Mutating an antibody Fv against a Phytophthora TKL protein kinase

The target sequence, possibly a single domain of the kinase: MQLIQYLPFVAAALGLGVVSQTGEAGVTSRIFYTTNGCGGTPDFMEMQQTATCFDASCGTSVAYNVPVLSSISCSTDQYTHAAFLFGSVPYVLADQYADENCQVYTGFSSAMRANEDCVPTSAATSRTMLLNANGTVTSTVYLKSNNCDKRSVYVETLYDPSNFKNSICEKGKLGNFVYYNTAYPSPHLV

The starting antibody Fv: VH: EVQLQQSGVELVRAGSSVKMSCKASGYTYTSYDMNWVKQRPGQGLEWIGYNYGGNGYATYNEKFKGKTTLTVDKSSNTAYMQLRSLTSEDSAVYFCARELPSDVVSYFDYWGQGTTLTVSS VL: DIQMTQIPSSLSASLGDRVSISCRASQDVKGVVNWYQQKPDGTIKLLIYFADILHSGVPSRFSGSGSGTDYSLTISNLEQEDIATYFCQQSDILPLTFGGGTKLEIK

Predicted starting complex, target first:
Amino acid sequence: MQLIQYLPFVAAALGLGVVSQTGEAGVTSRIFYTTNGCGGTPDFMEMQQTATCFDASCGTSVAYNVPVLSSISCSTDQYTHAAFLFGSVPYVLADQYADENCQVYTGFSSAMRANEDCVPTSAATSRTMLLNANGTVTSTVYLKSNNCDKRSVYVETLYDPSNFKNSICEKGKLGNFVYYNTAYPSPHLV
Amino acid sequence: EVQLQQSGVELVRAGSSVKMSCKASGYTYTSYDMNWVKQRPGQGLEWIGYNYGGNGYATYNEKFKGKTTLTVDKSSNTAYMQLRSLTSEDSAVYFCARELPSDVVSYFDYWGQGTTLTVSS
Amino acid sequence: DIQMTQIPSSLSASLGDRVSISCRASQDVKGVVNWYQQKPDGTIKLLIYFADILHSGVPSRFSGSGSGTDYSLTISNLEQEDIATYFCQQSDILPLTFGGGTKLEIK
Repeated sequence: MQLIQYLPFVAAALGLGVVSQTGEAGVTSRIFYTTNGCGGTPDFMEMQQTATCFDASCGTSVAYNVPVLSSISCSTDQYTHAAFLFGSVPYVLADQYADENCQVYTGFSSAMRANEDCVPTSAATSRTMLLNANGTVTSTVYLKSNNCDKRSVYVETLYDPSNFKNSICEKGKLGNFVYYNTAYPSPHLV
Repeated sequence: EVQLQQSGVELVRAGSSVKMSCKASGYTYTSYDMNWVKQRPGQGLEWIGYNYGGNGYATYNEKFKGKTTLTVDKSSNTAYMQLRSLTSEDSAVYFCARELPSDVVSYFDYWGQGTTLTVSS
Repeated sequence: DIQMTQIPSSLSASLGDRVSISCRASQDVKGVVNWYQQKPDGTIKLLIYFADILHSGVPSRFSGSGSGTDYSLTISNLEQEDIATYFCQQSDILPLTFGGGTKLEIK
């Protein structure tokens, strides 16, 4: 079912207001937390290649029409930055492409924690992801719950390691994607 | 405030093409899908397809592939729908509708006012 | 394609009445059914999403219910402004499909 392979892309256009000043080309990362301040592991990250990037300390913002805590951090590449911020917490990373063969990178990527912690995806939806010891990923989508209420499961999918190993181009709702995870990282990760 | 302003009434001859617009304001256009819906007189609603505002990626109802082209102009926050090879079957009101980009399923939370297309022979 | 069968096709009721509109999907759509109101001037608004969640600004006299293949929209205490055509929609599986509509009149 194609709908269950989409990562949340709600903030994909947040670059509209952030690039206005001179600076080095790089990756602007917006880093999102649901609770407990910005000192912990992120829930998810949205990363965009930009001409300039300016750090912003933790503050309140809105994602998916839901108040969240977020910060902006600047880096040279999305892979090393995500690995640093998630630390020992597993994650799934997606690179977005404009074409069906994944040859034209849009400059936009995202990453979400994959330790089965709840990530809200709208005011009325949420998701968990779990990177299993055998290299599979369990993704559970919740409808009518933004806090992963187990009575509100909409769909649960088990993704095979082949979805991550071979840079396979997968069609999604908001474009085409190549997925990586902690067990099968991008070949560009140092 | 979210507003979707559609282009005005279109009177066109059979066999020609038409391009109608949906200008968005009051939200971050590139974060949402713009859907298009057809309503023939006295009939129900029929989904045509959508563009993602961020990269212009389009998905079509198979019934409308070959008939329609959906595009976006990010600089003006405007979605476009072109209909080609017009026939009387294309006479209808066409709506644009915003869809919240959920990672799975969604709904159309704001609608344009509709563009009436009349195809004459 | 999923067919959405909407009953009745038209309905006449009095102010203050309680009415219900039925929508049946040709297969399980897992509660992903939305309801829209089209006023006589042609404008369309969202009422209910995900079967039973009331959209912001919609009066509480509107409610939705259902699961699996069977869904309904209920309007209690009908008001003059409720004169409209009502459509259900599934958004579980592409292509998105709508019910045939229910035209509500108040006598």

The site comprises strand residues such as Phe108, Arg127, Val141, Leu143 and Tyr154, the stretch from Lys171 to Gly175, and loop residues including Tyr6 and Lys144. Antibody residues carry H: or L: for the heavy or light chain and are numbered sequentially along each chain; unprefixed residues belong to the target. All structures and binding effects here are computed, and none has been tested experimentally. Each mutant is made from, and compared with, the working design, initially the starting Fv.

The first mutation is H:G54F in CDR-H2, where the glycine has no stable target contact. It is predicted to be neutral and is not kept. The new ring rests against Gln48 and Phe108, but the Fv shifts, losing the H:Asp33 salt bridge to Lys173 and the packing of L:Phe50 against Lys144. Gains and losses may cancel.

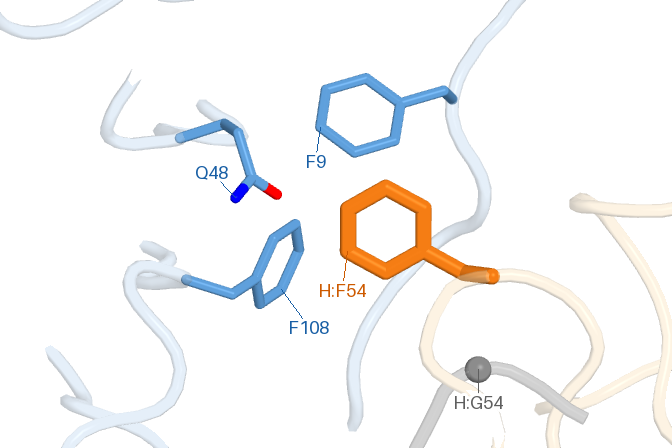
H:G54F near Phe9, Gln48 and Phe108, with the old residue gray, the new one orange and target residues blue. Only one of the repeated predictions is pictured each time, with dashes for its possible hydrogen bonds; some don't hold up in repeat predictions, and the text doesn't count them.

The next mutant combines L:K30S, L:Y49F, L:I53Q and L:S91A. L:Lys30 lies against Tyr154, framework residue L:Tyr49 grazes Ala124, L:Ile53 meets Lys144, and L:Ser91 has no steady partner. This mutant ranks far lower. It cannot be placed reliably on the target, so its contacts are unknown; lost packing at Tyr154 and Lys144 is one possible cause.

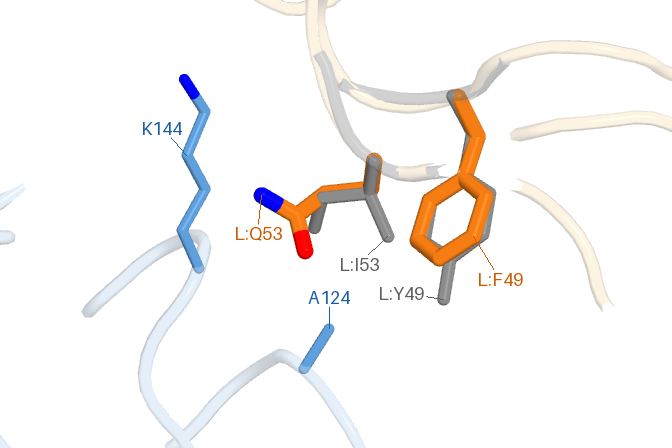
L:I53Q and L:Y49F, overlaid on the working design's pose, with Ala124 and Lys144.

Now take H:Y32K, H:Y50G, H:Y52W and L:F50R. H:Tyr32 brushes Asn65, H:Tyr50 lies along Lys173 and hydrogen-bonds to its backbone, and H:Tyr52 contacts Leu174. L:Phe50 covers Ala124, Thr125, Leu143 and Lys144. The set is predicted to be strongly deleterious, and again no trustworthy binding mode emerges. Removing the rings of H:Tyr50 and L:Phe50 plausibly strips support from both chains, though no mutation is isolated.

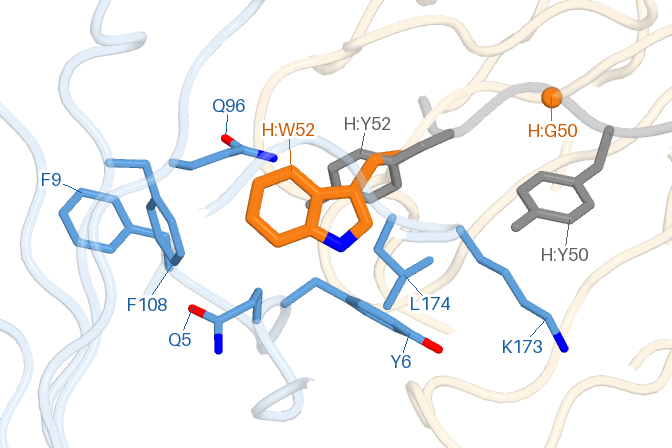
H:Y52W and H:Y50G with target residues including Phe108, Lys173 and Leu174.

Another mutant carries H:N55Q, H:Y57Q, H:V104Y and L:K30M. H:Asn55 hydrogen-bonds to the Leu174 backbone, while H:Tyr57, H:Val104 and L:Lys30 touch Gly175, Val141 and Tyr154, respectively. It ranks lower. H:Tyr104 extends to Tyr154 and Val155, and L:Met30 stays on Tyr154, but the Fv moves and the glutamines meet Phe108 and Thr106 instead. H:Tyr52 also leaves Leu174, suggesting that CDR-H2 loses its fit around that residue.

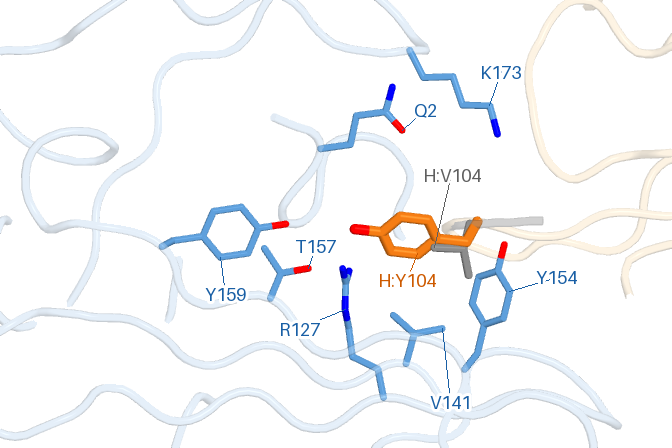
H:V104Y with target residues including Arg127, Val141 and Tyr154.

H:L100P changes a CDR-H3 leucine that only skims Asn65, Ser122 and Lys173. The mutant ranks higher and becomes the working design. The proline has no persistent target contact, but the Fv resettles, and H:Asp103 gains a hydrogen bond to Thr121 and packing against Val141. Because proline restricts the backbone, the benefit may come from shaping the loop.

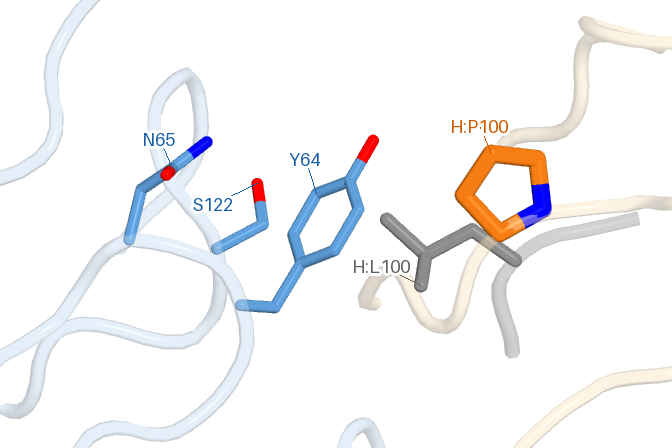
H:L100P with Tyr64, Asn65 and Ser122.

H:D33L, H:G54F, H:Y57F and L:K30R are then made together. H:Asp33 forms a salt bridge with Lys173, H:Gly54 is unengaged, H:Tyr57 now spans Lys173 to Gly175, and L:Lys30 lies against Tyr154. The combination is predicted to be beneficial, and all four are carried forward in the working design. H:Leu33 contacts Leu174, H:Phe54 meets Phe108, H:Phe57 additionally reaches Lys171, and L:Arg30 adds a hydrogen bond to Tyr154. Broader nonpolar contact probably helps outweigh the lost salt bridge and Thr121 hydrogen bond. No single mutation earns the credit, and H:G54F alone was neutral in the starting Fv.

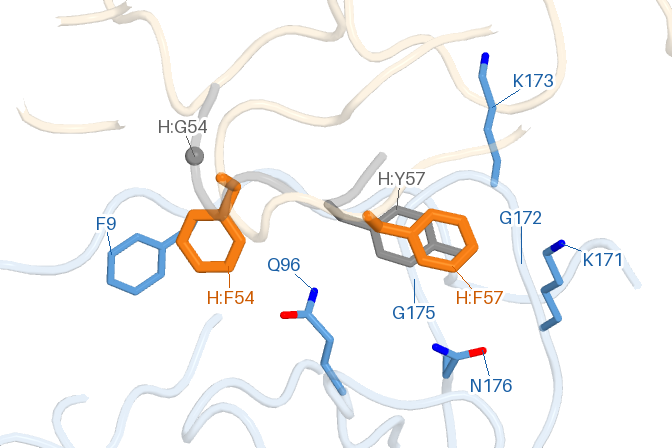
H:Y57F and H:G54F with target residues including Phe9, Lys171, Lys173 and Gly175.

H:V105P replaces a CDR-H3 valine that contacts Leu143 and Tyr154 and hydrogen-bonds through its backbone to Lys173. The ranking is essentially unchanged, so the valine stays. Proline keeps only the Tyr154 contact, but the H:Val104 backbone takes over the bond to Lys173, which may compensate.

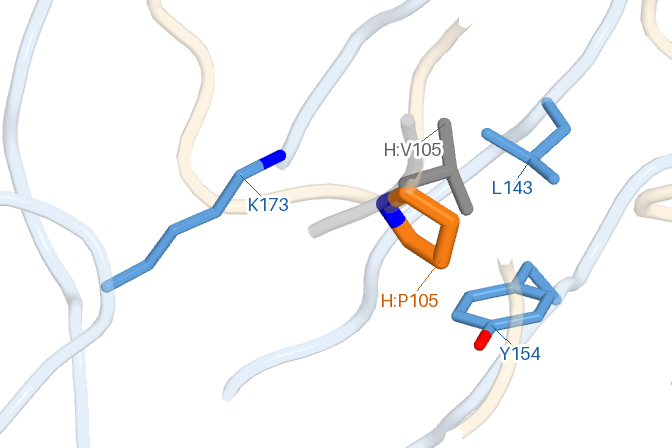
H:V105P with Leu143, Tyr154 and Lys173.

Consider next H:Y32N, H:L33M, H:S102L and H:D103V. H:Tyr32 grazes Asn65, H:Leu33 touches Leu174, the H:Ser102 backbone bonds to Tyr6, and H:Asp103 lies against Tyr6 while pairing with Arg127. The predicted effect is deleterious. H:Asn32 finds no partner, H:Met33 spans Lys173 and Leu174, H:Leu102 turns to Phe9 and Tyr64, and H:Val103 makes only glancing contacts. The Fv moves and H:Val105 loses its bond to Lys173, so displacement of CDR-H3 may be the cost.

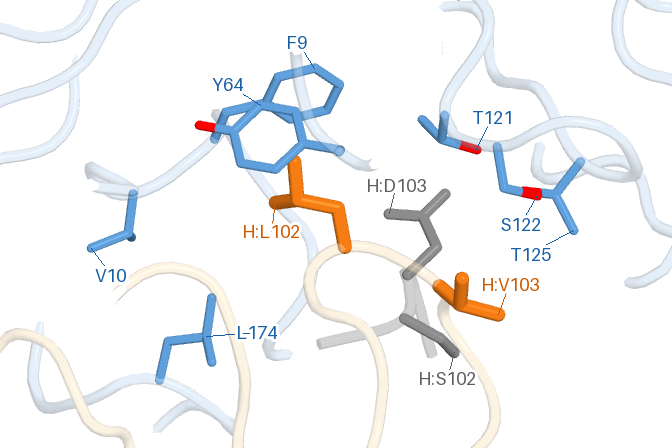
H:D103V and H:S102L with target residues including Phe9, Tyr64 and Ser122.

In the mutant with H:L33F, H:Y52Q, H:F54I and H:P101S, the original H:Leu33 and H:Tyr52 contact Leu174, H:Phe54 meets Phe108, and H:Pro101 rests on Tyr6 with a backbone hydrogen bond. It ranks below the working design. H:Phe33 stays on Leu174 and H:Gln52 bonds to Gln96 and the Leu174 backbone, but H:Ile54 and H:Ser101 scarcely reach the target. In the altered orientation, H:Tyr50, H:Asn55 and H:Phe57 also lose contacts. New polar interactions apparently do not repay the lost aromatic packing.

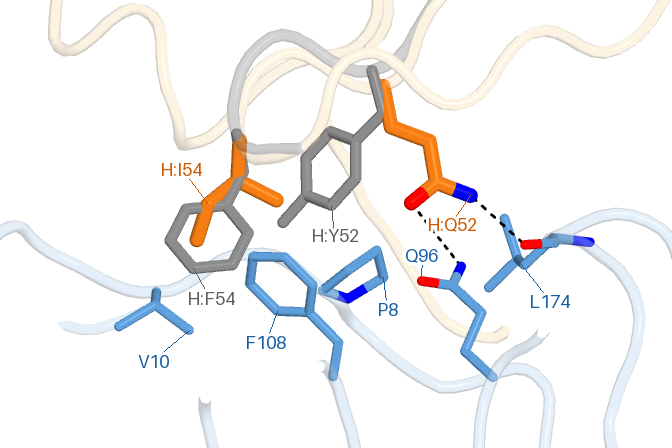
H:F54I and H:Y52Q, with the earlier binder overlaid on the mutant's pose, near Gln96, Phe108 and Leu174.

L:F50Y adds a hydroxyl to the CDR-L2 ring that contacts Leu143, at a position whose backbone bonds to Lys144. This is predicted to be neutral, and phenylalanine is retained. Tyrosine makes the same contacts, suggesting that the hydroxyl contributes little.

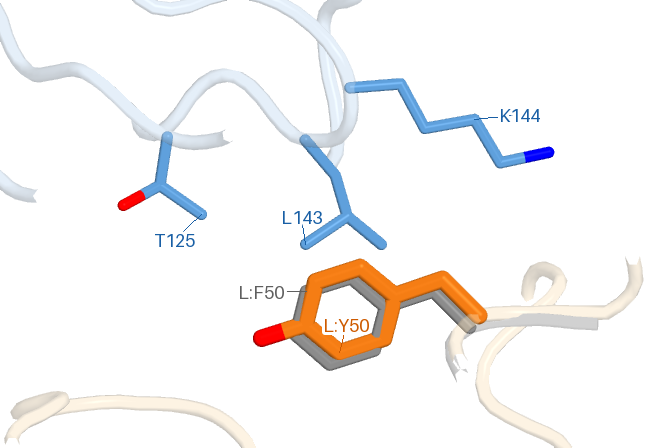
L:F50Y with Thr125, Leu143 and Lys144.

H:F57S, H:D103Y, H:V104Y and H:S106D follow as a group. H:Phe57 covers Lys171 and Lys173 to Gly175, H:Asp103 engages Tyr6 and Arg127, H:Val104 contacts Val141 and Tyr154, and H:Ser106 hydrogen-bonds to Lys173. The mutant ranks lower. H:Ser57 bonds to Lys171, H:Tyr103 moves to Gln5 and Leu7, H:Tyr104 keeps the valine's partners, and H:Asp106 forms a salt bridge with Lys173. Losing the broad ring at H:57 is a likely cost. H:V104Y has also appeared in two lower-ranking mutants, though never alone.

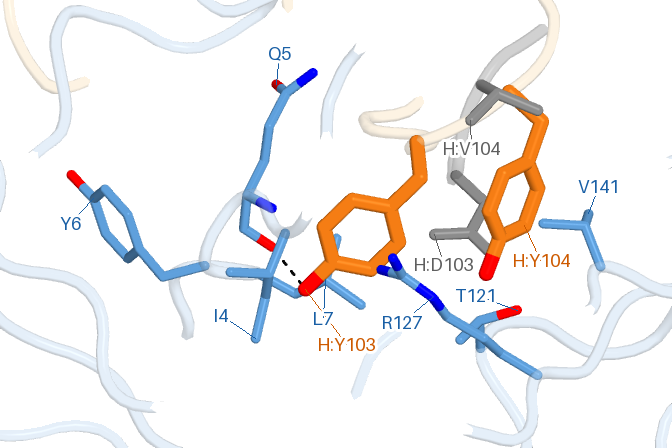
H:D103Y and H:V104Y with target residues including Gln5, Leu7, Arg127 and Val141.

H:P101A removes the proline that rests on Tyr6 and bonds to it through the backbone. The mutant ranks level with the working design and is set aside. Alanine merely brushes Leu174, so the proline's hold on Tyr6 seems dispensable.

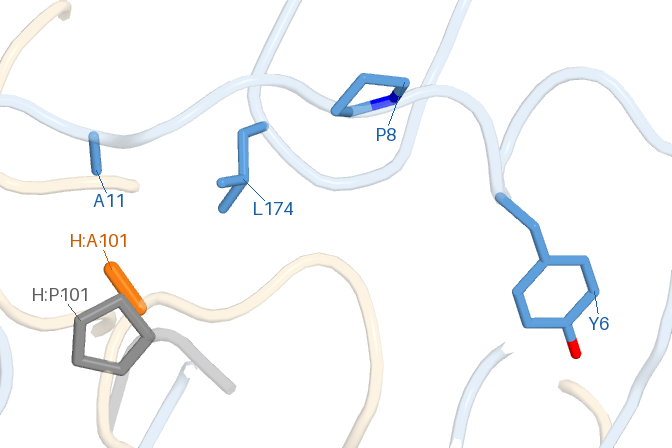
H:P101A with Tyr6, Pro8, Ala11 and Leu174.

L:L96Y enlarges a CDR-L3 residue that has no regular target contact. The prediction is neutral, and leucine remains. The tyrosine only just reaches Lys173, and L:Phe50 regains packing against Lys144; both additions are presumably too small to matter.

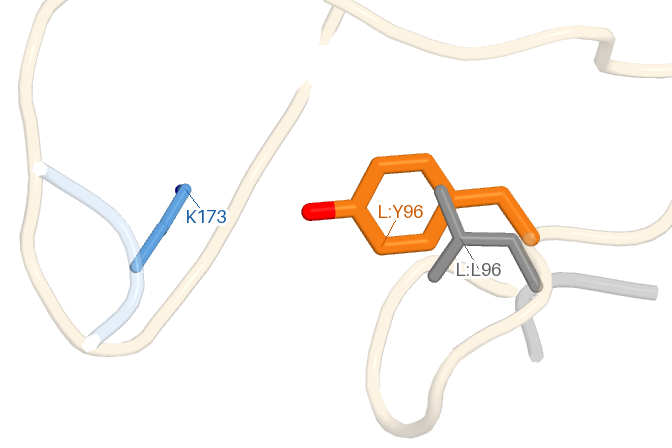
L:L96Y with Lys173.

H:D103T replaces the aspartate that lies against Tyr6 and pairs with Arg127. The ranking hardly moves, and the mutation is not adopted. The Fv shifts, leaving threonine in faint contact with Gln5 and Tyr6. The salt bridge thus appears optional, and its loss alone probably does not explain the earlier mutants that changed H:Asp103.

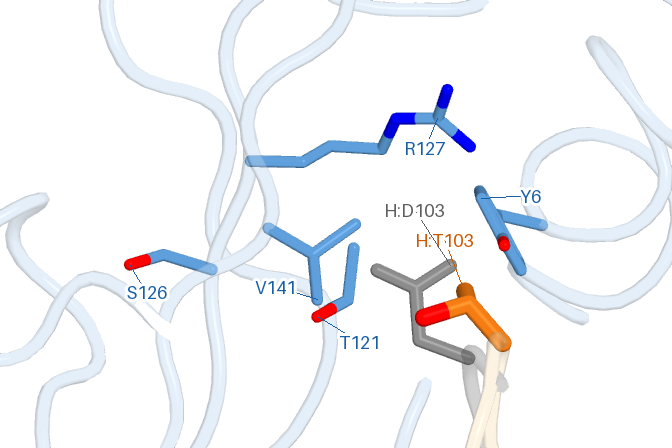
H:D103T with target residues including Tyr6, Thr121 and Arg127.

H:F57H, H:T59Q, H:S102Y and L:R30M make up another mutant. H:Phe57 covers Lys171 and Lys173 to Gly175, H:Thr59 has no steady partner, the H:Ser102 backbone bonds to Tyr6, and L:Arg30 both lies against and bonds to Tyr154. Together they are predicted to be neutral and are not kept. H:His57 preserves most of the ring's coverage and, like H:Gln59, bonds to the Gly172 backbone. H:Tyr102 meets Ser122 and Lys173, while L:Met30 touches Tyr154 without a hydrogen bond. These exchanges seem to balance.

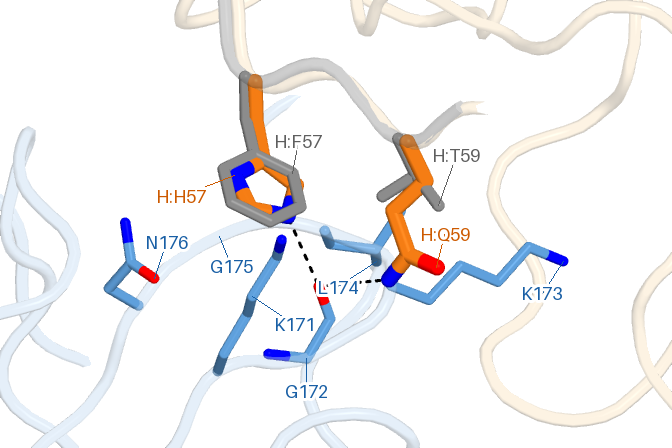
H:F57H and H:T59Q with the target stretch from Lys171 to Asn176.

The best design overall carries H:D33L, H:G54F, H:Y57F, H:L100P and L:K30R. It ranks higher than the starting Fv, and its interface is modeled with confidence.

The final sequence: VH: EVQLQQSGVELVRAGSSVKMSCKASGYTYTSYLMNWVKQRPGQGLEWIGYNYGFNGFATYNEKFKGKTTLTVDKSSNTAYMQLRSLTSEDSAVYFCAREPPSDVVSYFDYWGQGTTLTVSS VL: DIQMTQIPSSLSASLGDRVSISCRASQDVRGVVNWYQQKPDGTIKLLIYFADILHSGVPSRFSGSGSGTDYSLTISNLEQEDIATYFCQQSDILPLTFGGGTKLEIK

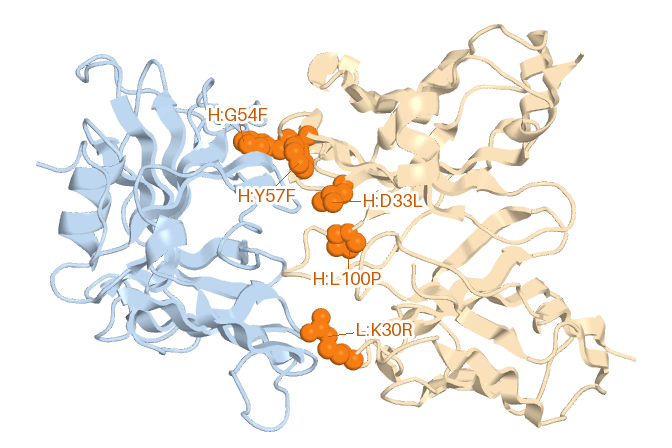
The final complex, with the target pale blue, the Fv pale orange and side chains that differ from the start as orange spheres.

The predictions favor a binder that encloses Lys171 to Gly175 with nonpolar and aromatic side chains: leucine at H:33, tyrosines at H:50 and H:52, and a ring at H:57, with H:Phe54 reaching Phe108. H:Asn55 bonds to the Leu174 backbone, while H:Glu99 and H:Ser106 give Lys173 polar partners. In CDR-H3, proline is favored at H:100, and compact hydrophobic residues at H:104 and H:105 suit Val141, Leu143 and Tyr154. The light chain contributes a long side chain at L:30 against Tyr154, phenylalanine or tyrosine at L:50 against Leu143, and L:Asp52 opposite Lys144. The contacts of H:101 and H:103 with Tyr6 and Arg127 appear individually expendable. The predictions argue against trading the interface rings for small or flexible polar residues, even when new hydrogen bonds result, and cast doubt on a bulky residue at H:104, although both cautions rest on combined mutations.